Researcher: A phenylalanine on a helix is the landmark of this site, which also takes in nearby strands and loops. The target is a nucleoside phosphorylase domain-containing protein from Campylobacterota.

The target sequence is: MIVCAGRSETISYAVPIGVGLVEASMGLMKLCLREYVEKLVFVGSAGAYCYEIPLLSLCISARATQIESSFVSGGSYTPLDNYIESNVSQETFRVGDRCLRDVVVNSSNYITMDSGVCAAMCRAGIVVENMEFFALLRVAQDFNIPAYGVFCITNYCDTNAQKDFIANHAAAKQKLEDFIQQGGIL

The starting minibinder, 65 residues long, is: MSRRERARLRIAREALRVLEAGESLFAFEFKSRDDDRALLRLINAQNSMTRPEFIEAVRRILAAA

The predicted pose of the binder on its target:
């Protein structure tokens, strides 16, 4: 089953599950309770913490964190598990002749624009953010469903984040739809 | 000793040095996928305990090697 966030983030061939950690968790839970799901694939946009990742490039992931900016800066703590890996084979990341960059995706309910946070996340090996992916992997874990995501980079996580997202959103959607149509997800 | 276990111990030694200096685990520089996995697991593990308990847990990892 291919899923996406929804609202302005709708992707052809994908079932919308909701935007952000709360709505996406609720939407995906309802789907998994209502029907048999053998495999989950999230498709959507992502922001990059690291400038070496090209805009409009495709990334793949089966690893997610849920880390807030205040946790990075030492201004908060959490008792929650904030790192999940999905049990998917490395063959899943090789799609035809394409070799997608394998990344760790951070999820929070806010889009990051703090350069100090971005630099620290990059140093920790967490290179992109998406508002839903941790929720996807967390629900998939509860159902023992193998899961991964494919992301198109729409912006860097800086003061241009919203401007770049608006400028790149349609092209990113088209790249993800083309990737699905060409058998990039099976 | 496996490559993954060598990375785990290397990251544990660096983590102990950083934590005893009063710094964050986010002060690490990323070097490899094996290193980032070990670091992310340590970042997650600190959430279940206090900072003194976490430092002691890291010391036990190194002592058992």

How should I read the comparisons?

Modeller: Every structure, and every gain, loss or lack of change, is a computed estimate rather than a measurement. Each round mutates the best binder so far, called the parent, and is judged against it.

Researcher: Round 1 is D36T/N47S, both in the binder's second helix. What happens?

Modeller: The starting design has no reliable placement on the target, so Asp36 and Asn47 have no contacts to describe. The pair is predicted to be advantageous and is carried forward. Thr36 rests on target Gly125. Ser47 lies against target Phe71, hydrogen-bonds to Asn82 and pairs its backbone with that of Thr78. Small polar side chains may let the helix sit close, but neither mutation can be credited separately.

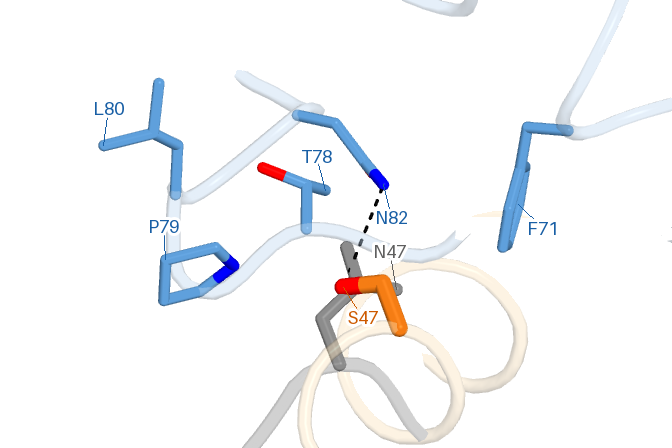
N47S is shown with the old side chain in gray, the new one in orange, and target Phe71, Thr78, Pro79, Leu80 and Asn82 in blue. The close-ups each come from a single predicted structure, whose polar contacts are dashed; the text follows the consensus of the predictions, so the two can differ.

Researcher: What about S47L in round 2?

Modeller: It replaces the serine that meets target Phe71, Thr78 and Asn82. The mutation is predicted to be severely damaging, so Ser47 stays. The binder can no longer be placed with confidence. Leucine is probably too bulky here, and it has no hydroxyl to offer Asn82.

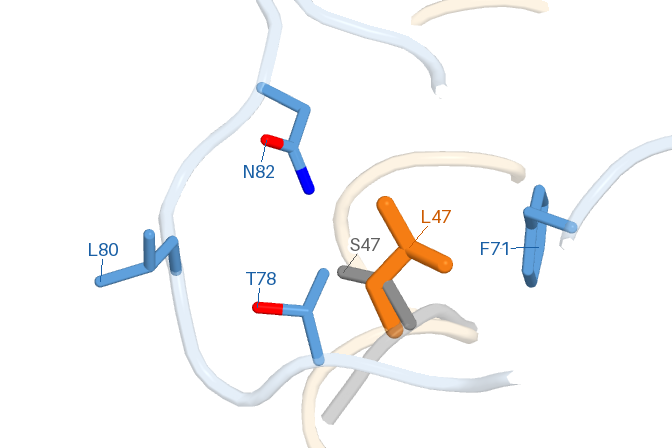
S47L is shown beside target Phe71, Thr78, Leu80 and Asn82.

Researcher: Round 3 combines S24V/N44K. Where do those sit?

Modeller: Ser24, in a binder loop, grazes target Val72. Asn44, in the second helix, hydrogen-bonds to target Asp81 and the Asn82 backbone while leaning on Asn82 and Tyr83. Together the mutations are predicted to be highly damaging, and both are dropped. No dependable complex emerges. Lysine might seem a match for Asp81, yet it may be too long to reproduce asparagine's hydrogen bonds. The valine could also share the blame.

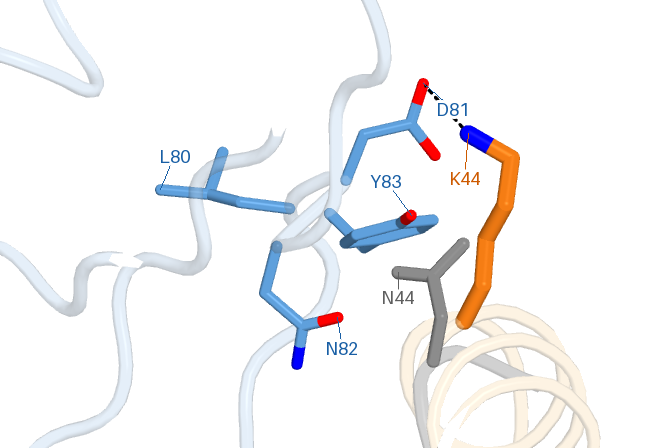
N44K appears with target Leu80, Asp81, Asn82 and Tyr83.

Researcher: And F30A in round 4?

Modeller: Binder Phe30 is a loop residue in only glancing contact with target Arg123 and Ala124. Alanine is predicted to be strongly advantageous and joins the parent. Ala30 sits against Ala124 and forms a backbone-to-backbone hydrogen bond with Arg123, while binder Thr36 gains a bond to the Ala124 backbone. Binder Ser47 shifts too, trading its earlier interactions for packing against target Thr78 and a bond to the Leu80 backbone. The likely explanation is that the large ring keeps the two backbones apart.

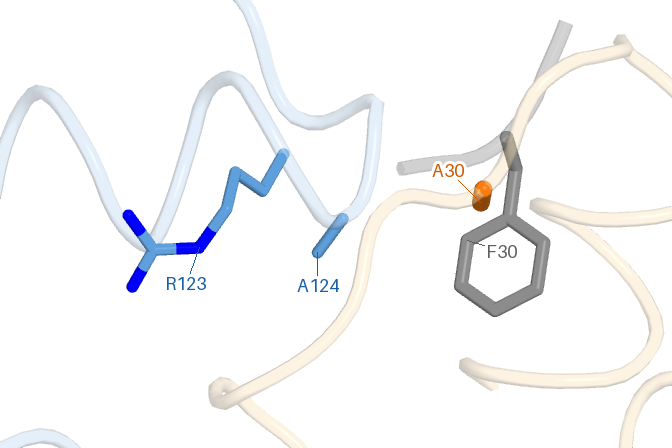
F30A is shown next to target Arg123 and Ala124.

Researcher: Round 5 is N44G. How does it fare?

Modeller: In this parent, Asn44 bonds to the backbone of target Asn82 and rests against Tyr83. Glycine is predicted to be very damaging and is not kept. The variant has no convincing docked position. Removing the side chain presumably costs those contacts, and glycine may also loosen the helix.

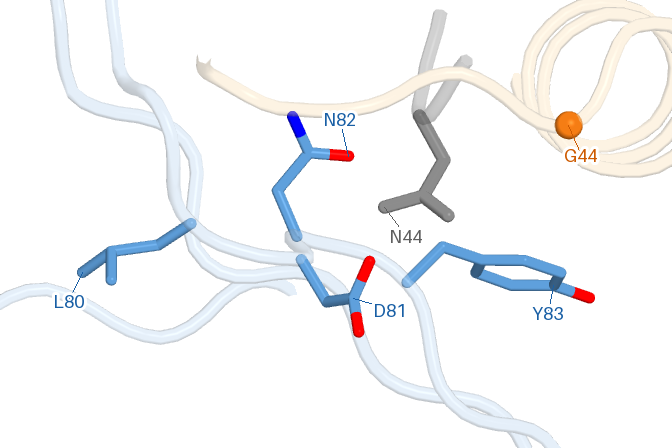
N44G is laid onto the parent's pose, with target Leu80, Asp81, Asn82 and Tyr83.

Researcher: What does F28R do in round 6?

Modeller: Phe28, in the binder's loop, just brushes target Arg123. Arginine is predicted to be damaging, so the phenylalanine remains. Arg28 makes only faint contact with target Arg123 and Ala124, and so small a difference does not explain the result.

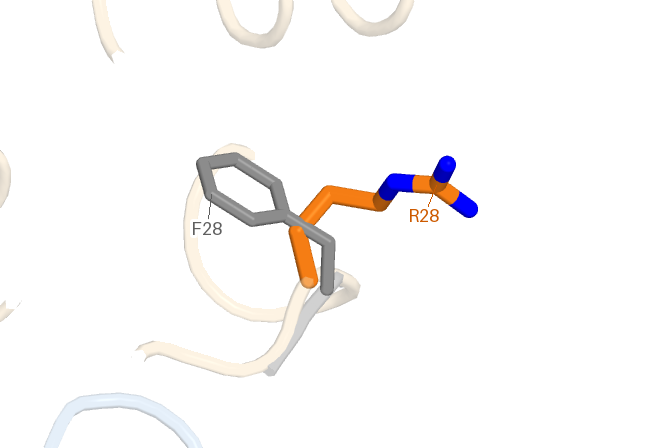
F28R is shown with no target residue close enough to be drawn.

Researcher: Round 7 makes F26I in the same loop. What does that residue touch?

Modeller: Phe26 covers a hydrophobic patch formed by target Ile67, Phe71, Val72, Ala120 and Ala124, and its backbone hydrogen-bonds to Arg123. The prediction is that isoleucine is damaging, and the parent stands. Ile26 retains only the packing with Val72 and Ala124. Although hydrophobic, the shorter branched side chain apparently cannot span the patch as the ring does.

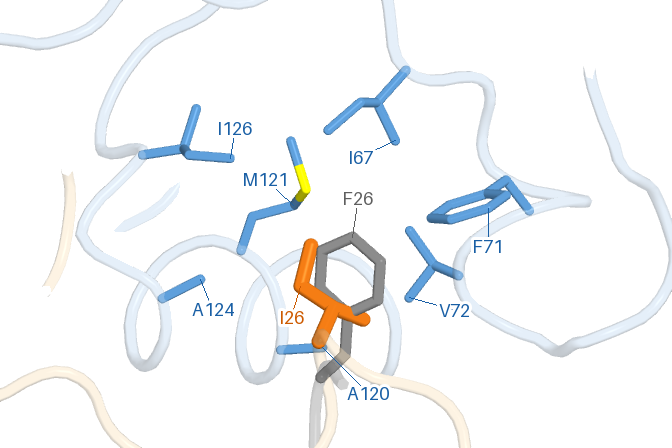
F26I is shown among target Ile67, Phe71, Val72, Ala120, Met121, Ala124 and Ile126.

Researcher: How about N44E in round 8?

Modeller: Here again binder Asn44 engages the target's Asn82 backbone and Tyr83. Glutamate is predicted to be damaging and is set aside. It bonds to the backbones of Asn82 and Tyr83 but presses against the negatively charged Asp81, and binder Ser47 loses its bond to target Leu80. Repulsion between like charges plausibly outweighs the hydrogen bonding.

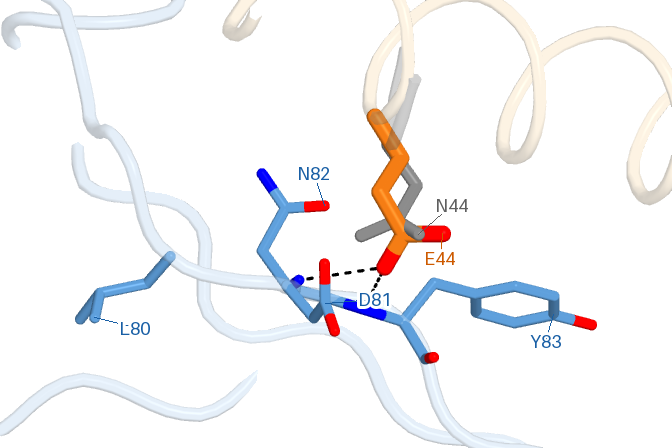
N44E is drawn alongside target Leu80, Asp81, Asn82 and Tyr83.

Researcher: Round 9 is R33Q. What surrounds that arginine?

Modeller: Arg33, on the binder's second helix, forms a salt bridge with target Asp102 but lies near the positively charged target Arg63. Glutamine is predicted to be tolerated, with essentially no change, so the parent keeps Arg33. Gln33 hydrogen-bonds to Arg63 and the Asp102 backbone. Losing an attraction may be offset by the new bonds and the relief of a repulsion.

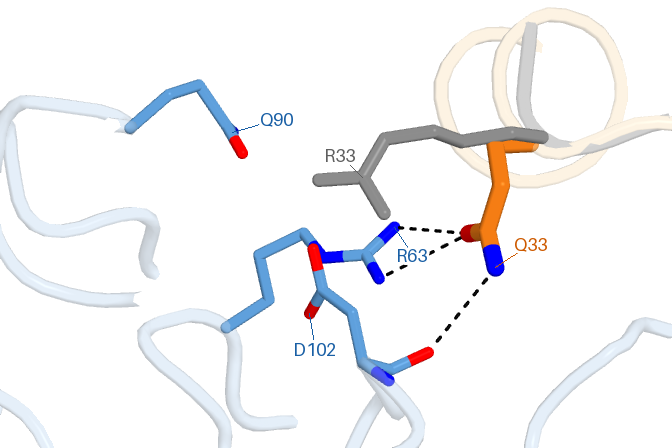
R33Q is shown with target Arg63, Gln90 and Asp102.

Researcher: What follows from F26Y/L40Q in round 10?

Modeller: Binder Phe26 spans the patch around target Phe71, and Leu40, on the second helix, nestles among target Thr65, Tyr83, Val104 and Ile126. This combination is predicted to be severely damaging and is discarded. There is no trustworthy pose from which to read contacts. Both mutations bring polar groups to largely nonpolar surfaces, which is probably costly, though their shares cannot be separated.

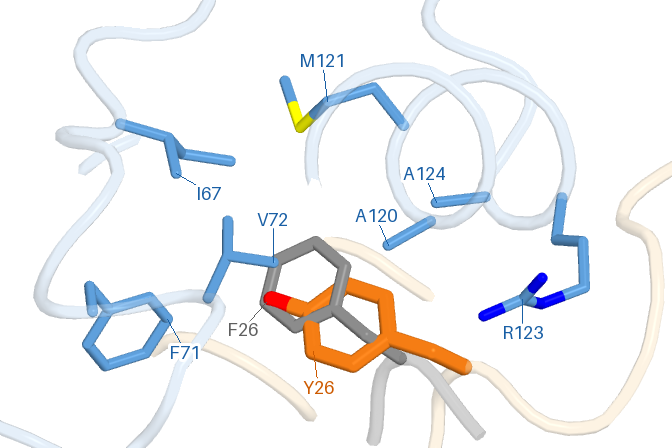
F26Y appears among target Ile67, Phe71, Val72, Ala120, Met121, Arg123 and Ala124.

Researcher: Round 11 puts F54R in the binder's third helix. What is the effect?

Modeller: Phe54 has no consistent contact with the target. Arginine is predicted to be advantageous, and this variant becomes the parent. Arg54 itself only skims target Phe71. Binder Ser47, however, regains its contact with Phe71, its backbone pairing with Thr78 and its bond to Asn82, giving up the Thr78 packing and the Leu80 bond. The benefit may therefore be indirect, through the seating of the second helix.

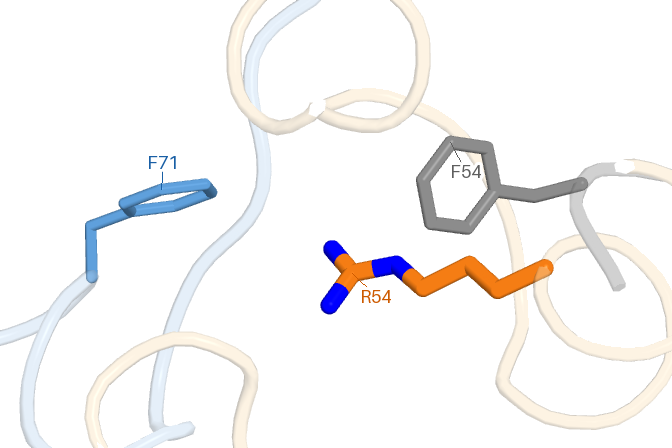
F54R is shown near target Phe71.

Researcher: And L40Q/S47V in round 12?

Modeller: Leu40 contacts target Thr65, Tyr83, Val104 and Ile126, while Ser47 meets Phe71, Thr78 and Asn82. The pair is predicted to be highly damaging, and neither is retained. Gln40 loses Val104 and bonds to the Ala124 backbone. Val47 touches the same residues as serine and keeps the backbone pairing, but lacks the hydrogen bond to Asn82.

Elsewhere, binder Arg41 gains a salt bridge with target Glu85, and binder Asn44 gains packing against Asp81 and Asn82. Yet hydrogen bonds from binder Thr36, Asn44 and Ser48 to target Ala124, Asp81 and Thr78, respectively, disappear. The added contacts seem not to compensate for that disturbed network, and either mutation could be responsible.

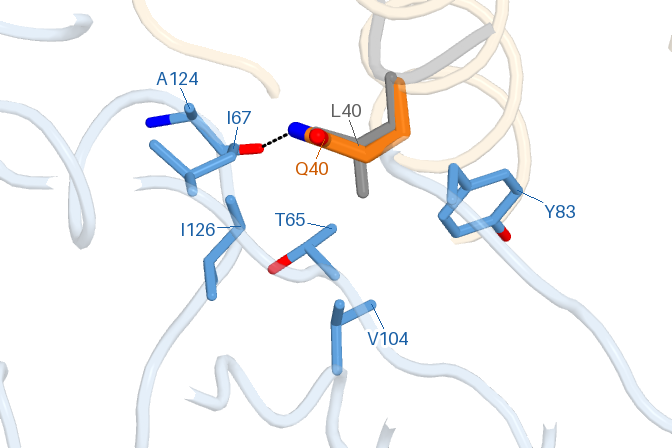
L40Q is shown among target Thr65, Ile67, Tyr83, Val104, Ala124 and Ile126.

Researcher: Round 13 applies R33Q to the parent that now carries Arg54. How does it compare?

Modeller: Arg33 still pairs with target Asp102, and now also lies against Arg63. Once more glutamine is predicted to be tolerated, bringing no real change, and it is not adopted. It bonds to Arg63 and the Asp102 backbone as before, which suggests the same even trade.

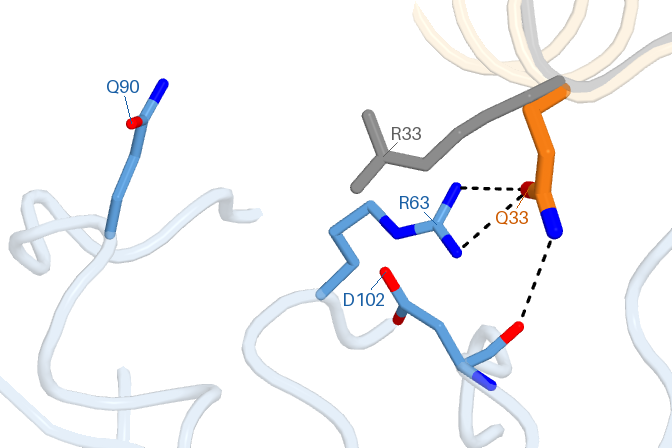
R33Q is drawn beside target Arg63, Gln90 and Asp102.

Researcher: Round 14 reverses the charge with R33E. What then?

Modeller: The arginine being replaced is attracted to target Asp102 and repelled by Arg63. Glutamate is predicted to be tolerated, about level with the parent, which stays as it is. Glu33 makes its salt bridge with Arg63 instead. With both charges nearby, the target can apparently offer a partner to either.

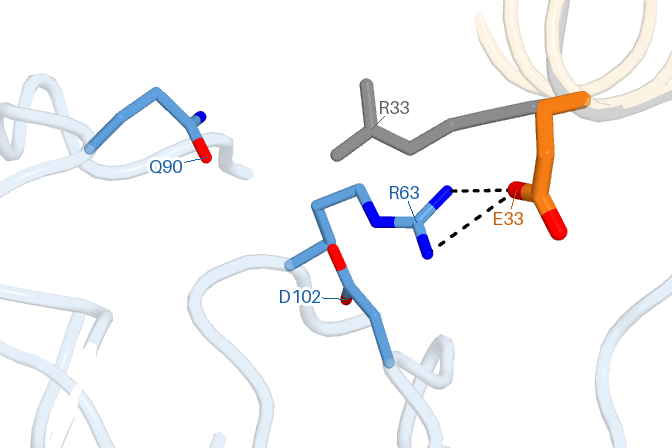
R33E is shown with target Arg63, Gln90 and Asp102.

Researcher: What about T36L/N44H in round 15?

Modeller: Binder Thr36 bonds to the backbone of target Ala124 and rests on Gly125. Asn44 bonds to target Asp81 and the Asn82 backbone and contacts Tyr83. The double mutation is predicted to be very damaging, leaving the parent in place. Leu36 touches Val104 and Gly125 but lacks threonine's hydrogen bond. His44 keeps the Asn82 bond, merely touches Asp81 and loses Tyr83. In the binder's loop, Phe26 moves from target Ala120 and Ala124 to Met121, and Ala30 loses its bond to Arg123. The larger side chains may unseat the binder, though neither is isolated here.

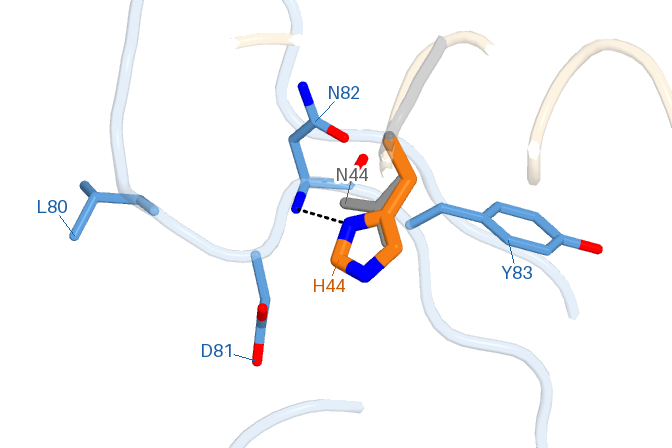
N44H appears beside target Leu80, Asp81, Asn82 and Tyr83.

Researcher: Which design comes out best overall?

Modeller: The round 11 variant, carrying F30A/D36T/N47S/F54R. That set is predicted to be strongly advantageous over the start and gives a confidently modelled interface.

Its sequence is: MSRRERARLRIAREALRVLEAGESLFAFEAKSRDDTRALLRLINAQSSMTRPERIEAVRRILAAA

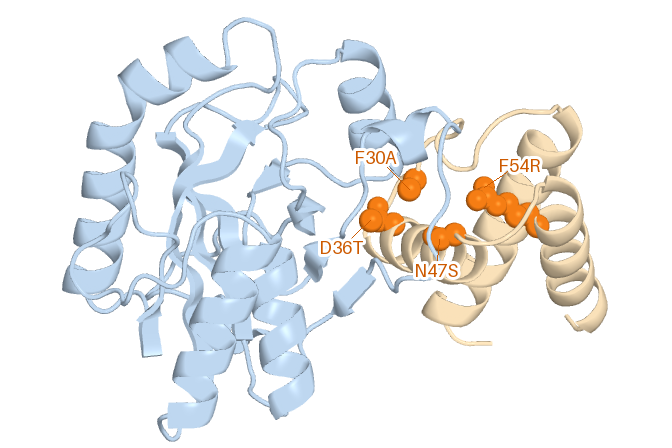
The whole final complex is shown with the target in pale blue, the binder in pale orange and the side chains that differ from the start as orange spheres.

Researcher: So what does this target want from a binder?

Modeller: The predictions favor hydrophobic anchors flanked by compact hydrogen-bonding residues. Binder Phe26 supplies a broad ring for the patch around target Phe71, and Leu40 a nonpolar side chain for the surface around Tyr83 and Val104. Binder Asn44 and Ser47 suit the target loop from Thr78 to Asn82, while Ala30 and Thr36 fit close to the backbone of Arg123 and Ala124. At the binder's margins, phenylalanine is preferred to arginine at 28, the reverse holds at 54, and 33 accepts arginine, glutamine or glutamate.

They disfavor bulk at binder positions 30 and 47, isoleucine at 26, and glycine or a negative charge at 44. Polar replacements at 26 or 40, leucine at 36, valine at 47, and lysine or histidine at 44 also look unfavorable, although that evidence comes only from paired mutations.